A phenylalanine, set in a loop just after two prolines, is the only aromatic residue in a binding site otherwise rich in threonine and valine. The site belongs to the target, an EfeO-type cupredoxin-like domain-containing protein from Nitrospira, and the binder is a nanobody. Nothing here comes from an assay: all structures and effects on binding are computed.

Target: MGACRLIGAVGLMIALQVAGTQAADVAQPVPPFVVPMAADGVQRATIILDSYSYTPNHVIVEAGKPVELTLTSVTTITPHNFIIKELSVEQDVSAGKTITIKFTPTQTGTFPIYCDKRLWPLPSHRNKGMEGKFEVK

Starting nanobody: QVQLQESGGGLVQAGGSLRLSCAASGSISGIYFWGWYRQAPGKLRELVAAILNNGRTFYADSVKGRFTISRDNAKNTVYLQMNSLKAEDTAVYYCNAIGFYDSSQDNYWGQGTQVTVSS

Backbone model:
Amino acid sequence: MGACRLIGAVGLMIALQVAGTQAADVAQPVPPFVVPMAADGVQRATIILDSYSYTPNHVIVEAGKPVELTLTSVTTITPHNFIIKELSVEQDVSAGKTITIKFTPTQTGTFPIYCDKRLWPLPSHRNKGMEGKFEVK
Amino acid sequence: QVQLQESGGGLVQAGGSLRLSCAASGSISGIYFWGWYRQAPGKLRELVAAILNNGRTFYADSVKGRFTISRDNAKNTVYLQMNSLKAEDTAVYYCNAIGFYDSSQDNYWGQGTQVTVSS
């Protein structure tokens, strides 16, 4: 009559520590870029154009010395441009293209960089965040 | 000091596949752009594929659906898987990596690897 089976339940509480996904993998703006002077006296930088950003988006150069910017667009369809109105820099950059521009800024200050492309009724690319700063010291 | 070394190029028949690798020597941190460019004789160098530090990818229209870029951060290596190859894919393929160290931009290029697609 009646075998009583006592199975001792040892409750092991495993504290599951979920390693949170680090937000460091979320895209962050790169720091302000002080463009180095190359041995030939030219200040060279590469700027990646994406929807809707420039990377870097804060570029710092020395006045009175030549600047050479390589603009590489990694967008699939959307055209962009690169405008520094106060320095008379306006360059279209078609989707997937790389363009090199050269200029010598003499006016010191901090000037907006922006993309003025727009497909109405959508917001302009600038309003979507495609802007930055070009600083001439 | 960082150097990029491409490998995996060669001769392949149309419709075939190749996998390019670009391995970085030394310790790389701060890379935010990996790109594969190609240049055929008499043509300008063009961006074929790219991968950003946030994982976003780009493909030129001529290679979409056939090429796949990926990276292995543990090996400091980026790959280009090229499927359904066409004669028009014949070119020298160059690896490019761009990053920052402190306030300085580092822009690295490999020496290139030849891909030749025969019909």

Residues are numbered sequentially along each chain, not by an antibody scheme.

The first candidate, D102Y+Q105W, alters CDR3, where Asp102 makes no steady contact and Gln105 rests on target Phe33. Judged against the start, its predicted hold is far firmer. Trp105 spreads over target Val30, Pro31, Phe33, Thr55 and Pro56 and hydrogen-bonds to the Pro31 backbone, while a shift in pose brings framework Tyr37 and Leu47 onto target Thr72. A broad indole ring suits this largely nonpolar patch and is the likelier contributor, since Tyr102 finds no partner. Both swaps carry forward.

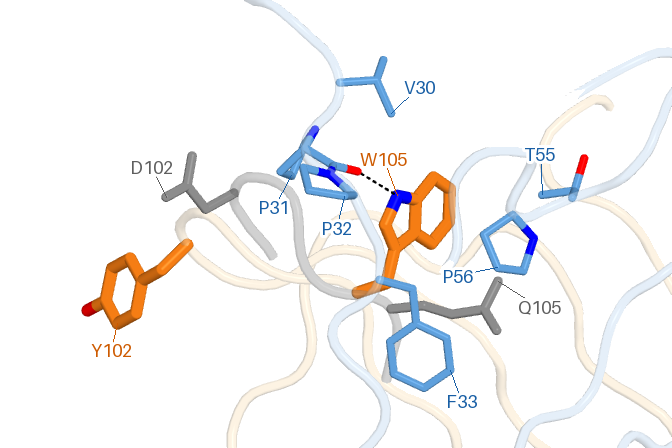
D102Y+Q105W near target Val30, Pro31 and Phe33, with old side chains gray, new ones orange and target residues blue. Only one of the repeated predictions is pictured each time, with dashes for its possible hydrogen bonds; some don't hold up in repeat predictions, and the text doesn't count them.

In Y32N+S104I+N107P, the outgoing Tyr32 lies against target Ile48 and Thr55, Ser104 grazes target Pro31, and Asn107 hydrogen-bonds to target Thr46. Computationally, this candidate binds far less favorably than the best design so far. No reliable pose emerges; the missing ring, or proline's inability to donate a hydrogen bond, could be responsible.

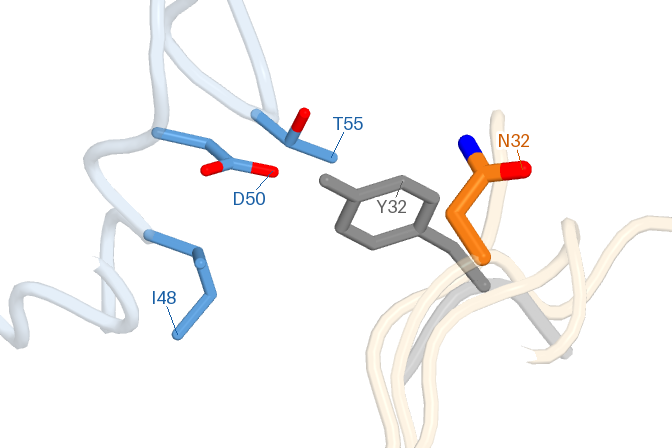
Y32N beside target Ile48, Asp50 and Thr55.

Y32F+I98F removes the hydroxyl from that same tyrosine and enlarges Ile98, which sits on target Thr46 and Ile48. There is reason to expect weaker binding. Both phenylalanines keep their predecessors' partners, and binder Phe100 gains target Val30, but binder Phe33 loses target Val74. Extra bulk may disturb nearby packing, though the hydroxyl may also matter.

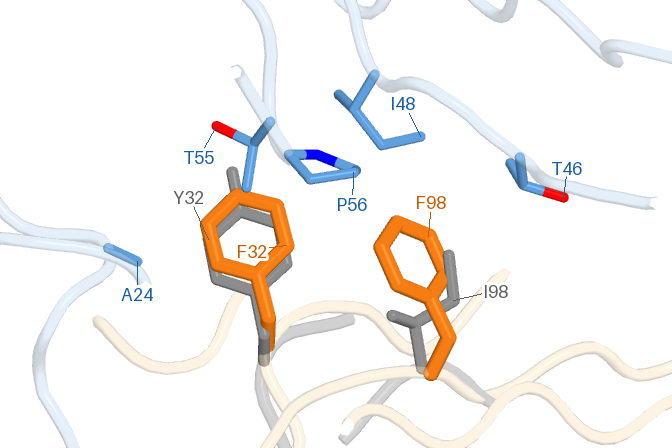
Y32F+I98F with target Thr46, Ile48 and Thr55.

L52K+S103F replaces two marginal residues: CDR2 Leu52, near target Asp50 and Val74, and CDR3 Ser103, near target Pro31. The modelled hold is looser. Lys52 forms a salt bridge with target Asp50 and binder Asn107 packs against target Thr46, yet the pose shifts. These added contacts do not explain the decline.

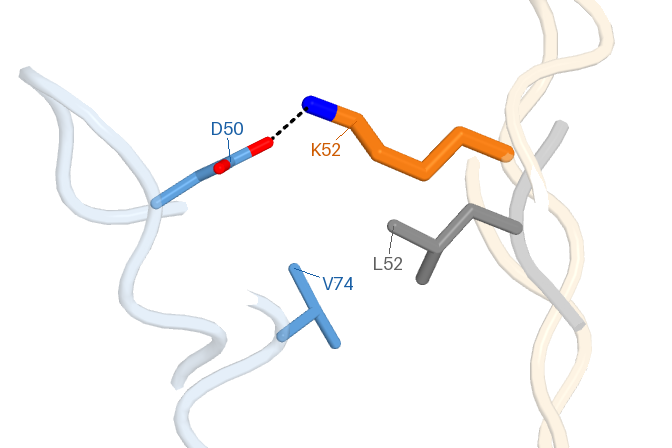
L52K beside target Asp50 and Val74.

R56K+N107W changes two polar contacts, the salt bridge from CDR2 Arg56 to target Asp50 and the hydrogen bond from Asn107 to target Thr46. Computed binding is much less favorable, and the nanobody cannot be placed with confidence. Lysine keeps the charge but may lack arginine's reach and geometry, while tryptophan may crowd the target's strand.

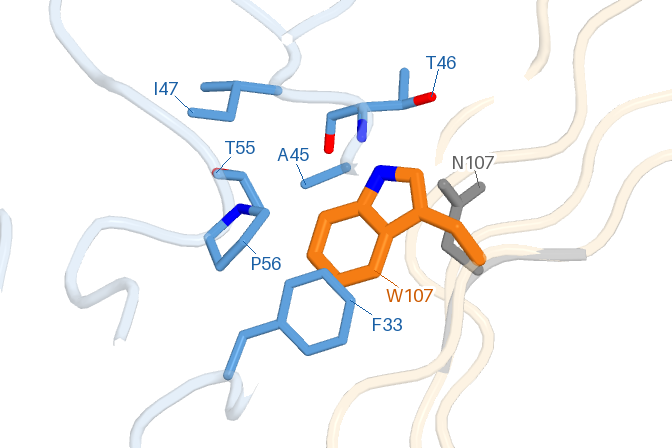
N107W, overlaid on the earlier pose, near target Phe33, Ala45 and Thr46.

S103G+W105Q trims the serine near target Pro31 and exchanges the tryptophan covering the patch around target Phe33. Binding is expected to be far weaker. In a shifted pose, Gln105 touches target Phe33, Ala45 and Thr46 and hydrogen-bonds to the last, but leaves the prolines. The new bonds apparently cannot replace the ring's broad packing.

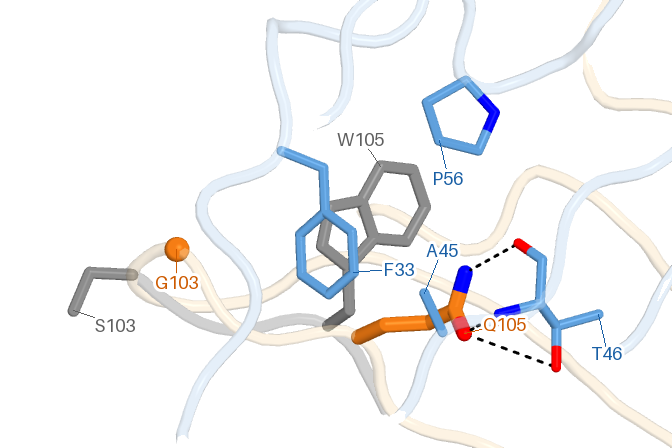
S103G+W105Q with target Phe33, Ala45 and Thr46.

Y32A+L52H cuts back the CDR1 tyrosine on target Ile48 and Thr55 and replaces the leucine skirting target Asp50 and Val74. Against the best design so far, the predicted hold is far looser. With no dependable pose the cause is uncertain, but alanine is probably too small to cover the isoleucine.

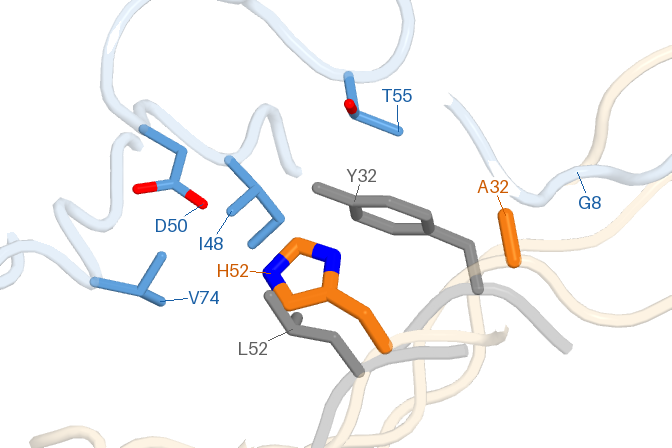
Y32A+L52H near target Ile48, Asp50, Thr55 and Val74.

Y32S+F58L exchanges that tyrosine along with CDR2 Phe58, which lies across target Val74, Thr75, Thr76 and Gly96. In the calculation, this candidate binds far less favorably. Ser32 has no steady partner, and Leu58 keeps only target Val74. The nanobody shifts onto different framework contacts and loses the Arg56 salt bridge, suggesting that one or both rings help set its orientation.

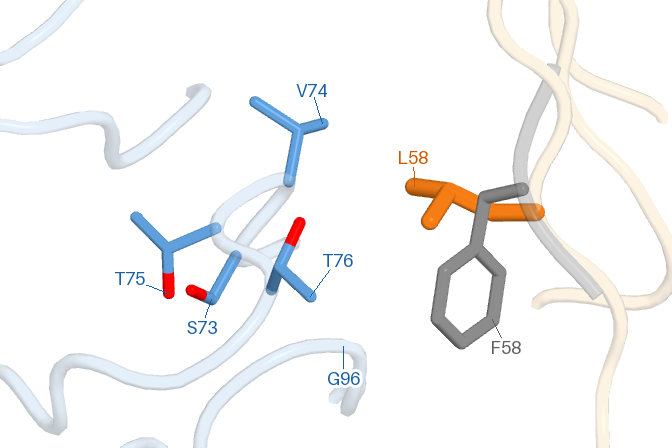
F58L beside target Val74, Thr75, Thr76 and Gly96.

R56K+S103K puts lysine in place of both the arginine paired with target Asp50 and the serine near target Pro31. Much weaker binding is expected, and no convincing pose is found. Both candidates containing R56K fare alike, hinting that charge alone is insufficient here, although neither isolates the swap.

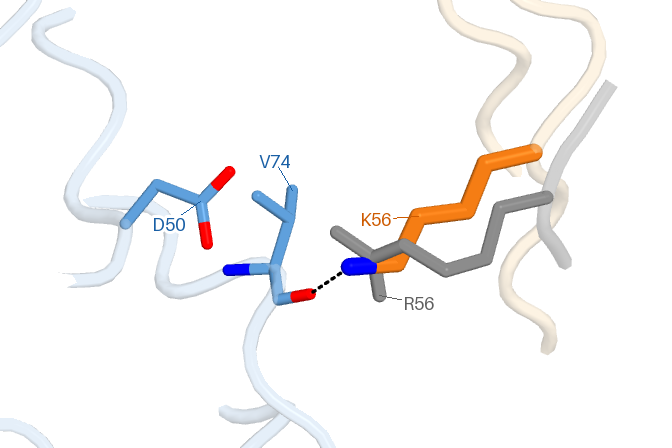
R56K with target Asp50 and Val74.

G55N+S103Y acts at the periphery, where CDR2 Gly55 has no steady contact and Ser103 only brushes target Pro31. The predicted hold is firmer. Asn55 and Tyr103 engage the target no more than their predecessors, though binder Asn107 gains packing on target Thr46. The benefit may be indirect, as the contacts scarcely explain it. This becomes the best design so far.

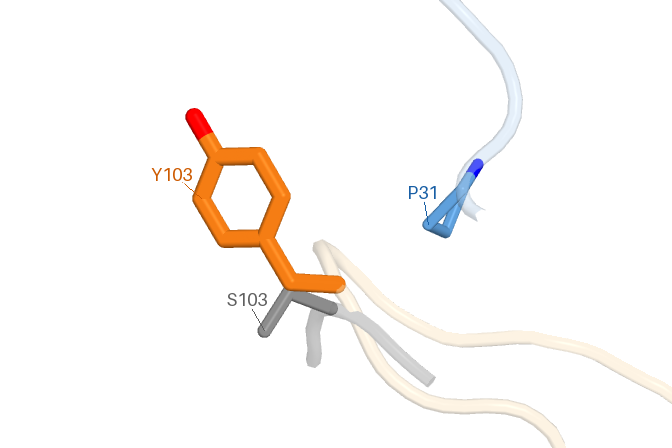
S103Y near target Pro31.

S104I+N107T replaces Ser104, now without a steady partner, and Asn107, which lies against target Phe33 and Thr46 and bonds to the Thr46 backbone. Computationally, binding is far less favorable. Ile104 merely grazes target Pro32, Thr107 packs only against target Ala45, and framework Trp109 loses its hydrogen bond to target Thr46. Threonine may be too short to stand in for the amide.

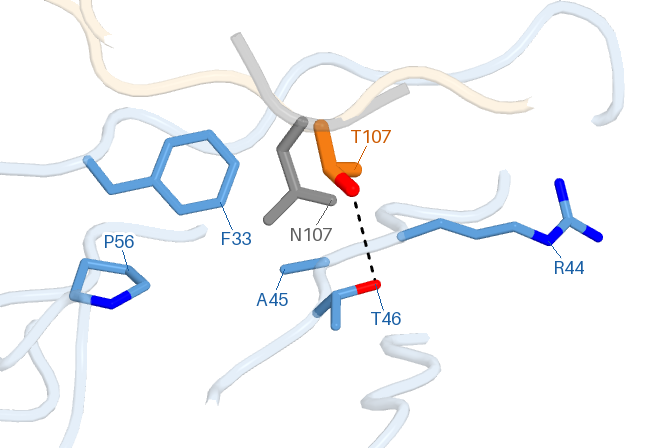
N107T beside target Phe33, Ala45 and Thr46.

W105Q+N107D changes the tryptophan on target Val30, Phe33, Thr55 and Pro56 and the asparagine bonded to target Thr46. There is reason to expect far weaker binding. Gln105 again moves toward target Thr46, Asp107 hardly reaches it, and the shifted pose costs framework Tyr37 its contacts despite gains near target Thr55. Besides the missing ring, a likely cause is that aspartate's side chain cannot donate a hydrogen bond.

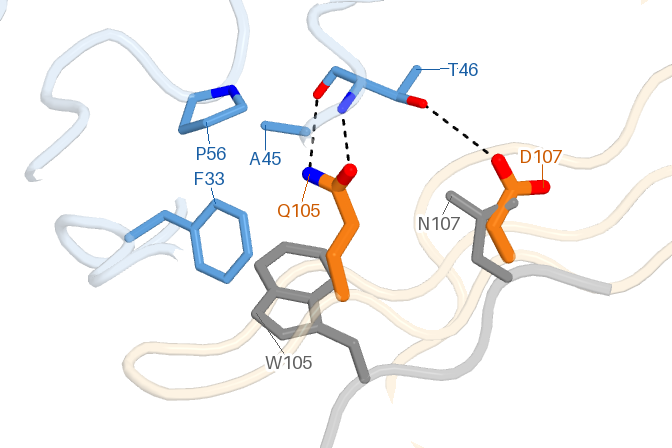
W105Q+N107D with target Phe33, Ala45 and Thr46.

Y32G+W105I removes the side chain on target Ile48 and Thr55 and substitutes isoleucine for the tryptophan over target Phe33. The modelled hold is far looser, with no trustworthy pose. Isoleucine is nonpolar but lacks indole's flat face and hydrogen-bond donor, which may matter, although the glycine could also account for the result.

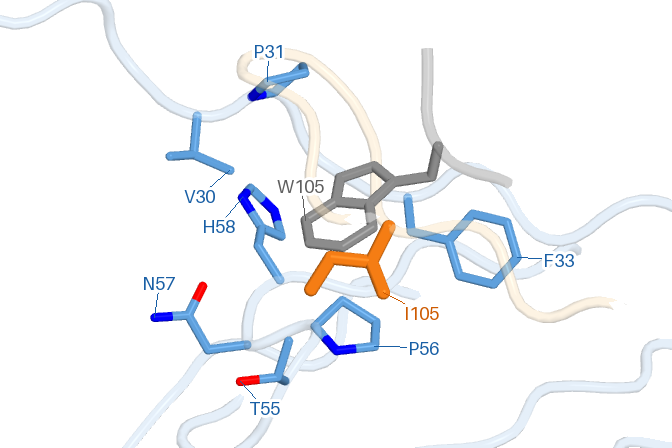
W105I, overlaid on the earlier pose, near target Val30, Pro31, Phe33 and Pro56.

N96S+F100M+Y102G changes three CDR3 residues that lightly touch target Thr46, Val30 and Pro31, respectively. Computed binding compares favorably with the best design so far. Met100 packs against target Pro31, while Ser96 and Gly102 make no steady contact. Binder Ser104 and the Trp105 backbone now hydrogen-bond to the backbone of target Pro32, and binder Asn107 adds target Ala45. Smaller or more flexible residues may let the loop settle closer. All three swaps carry forward.

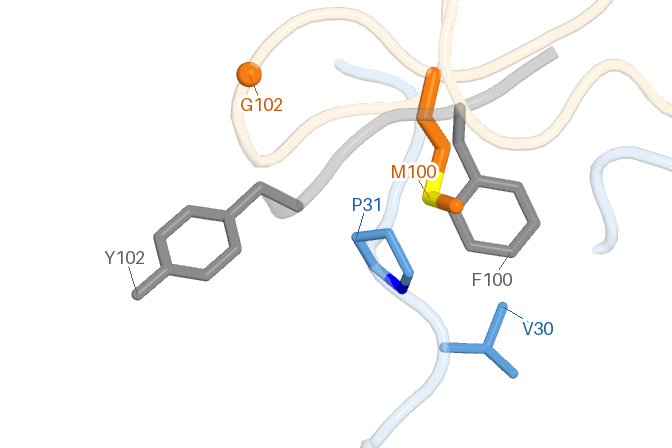
F100M+Y102G near target Val30 and Pro31.

F58E+N107E introduces glutamates where Phe58 covers target Val74, Thr76 and Gly96 and Asn107 meets target Phe33, Ala45 and Thr46. Binding is expected to weaken greatly, and the pose is unresolved. Burying charges against these uncharged surfaces is probably costly.

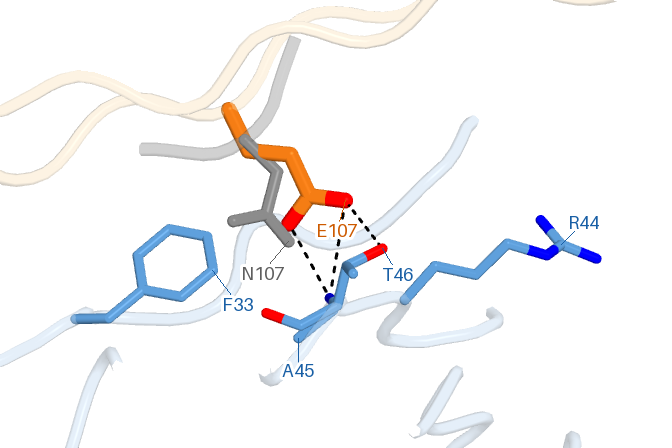
N107E with target Phe33, Arg44, Ala45 and Thr46.

L52F+W105Q+D106T replaces the tryptophan lying along the target's proline-rich loop, together with Leu52, which brushes target Asp50 and Val74, and Asp106, which brushes target Phe33. The predicted hold is much looser. No reliable pose results, but loss of the indole is the likeliest cause, as every candidate reverting to glutamine declines sharply.

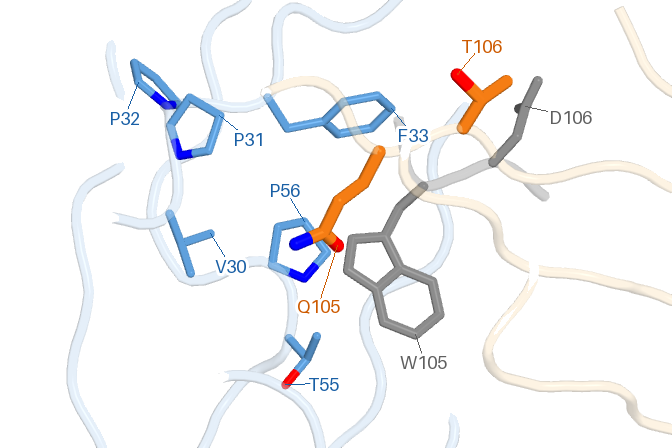
W105Q+D106T near target Pro31, Pro32 and Phe33.

F33M+L52V exchanges the binder's own Phe33, which spans target Ile48 and Val74, and shortens Leu52 near target Asp50. Computationally, it binds far less favorably, again without a dependable pose. Flexible methionine may fill the space between the two nonpolar residues less well than a ring, though the valine may contribute.

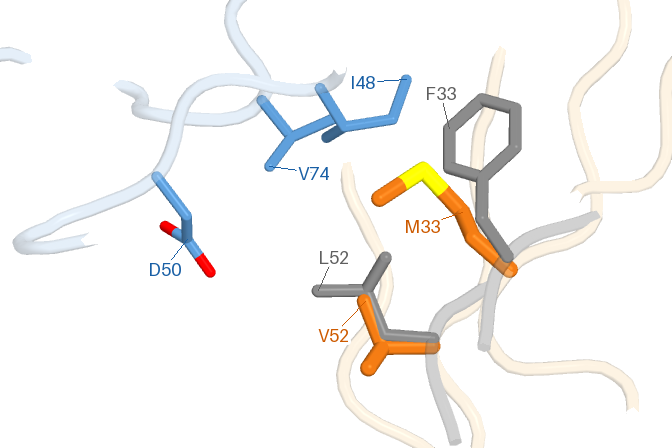
F33M+L52V, overlaid on the earlier pose, with target Ile48, Asp50 and Val74.

The best design overall is therefore the one produced by N96S+F100M+Y102G. Relative to the start it carries G55N+N96S+F100M+D102G+S103Y+Q105W, and it is predicted to bind far more strongly, with a confidently modelled interface.

Final nanobody: QVQLQESGGGLVQAGGSLRLSCAASGSISGIYFWGWYRQAPGKLRELVAAILNNNRTFYADSVKGRFTISRDNAKNTVYLQMNSLKAEDTAVYYCSAIGMYGYSWDNYWGQGTQVTVSS

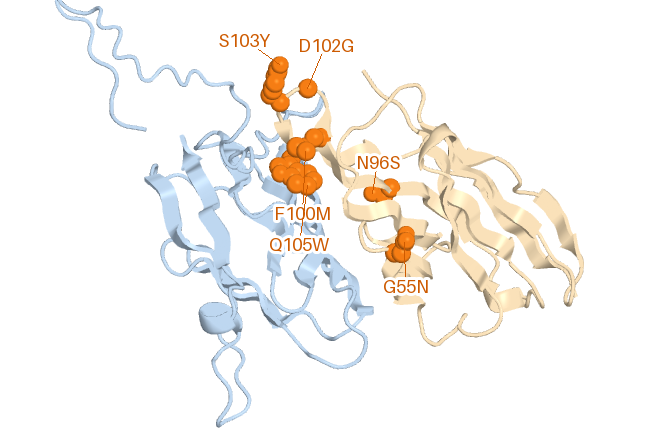
The final complex, with the target pale blue, the binder pale orange and side chains that differ from the start as orange spheres.

The predictions favor a binder that covers this target's nonpolar patches with aromatic rings: tryptophan at 105 for the prolines around target Phe33, tyrosine at 32 for target Ile48 and Thr55, and phenylalanines at 33 and 58 around target Val74. They also favor keeping binder Ile98 on target Thr46 and Ile48, Arg56 paired with target Asp50, and Asn107 bonded to the backbone of target Thr46. Framework Tyr37, Leu47 and Trp109 add support, and smaller or flexible residues at binder positions 96, 100 and 102 appear, as a group, to help CDR3 meet the target's backbone. Because the swaps come in combinations, each preference is an inference, but together they argue against removing those interface rings, substituting lysine for Arg56, or replacing the amide at 107 with proline, threonine, a bulky ring or an acid.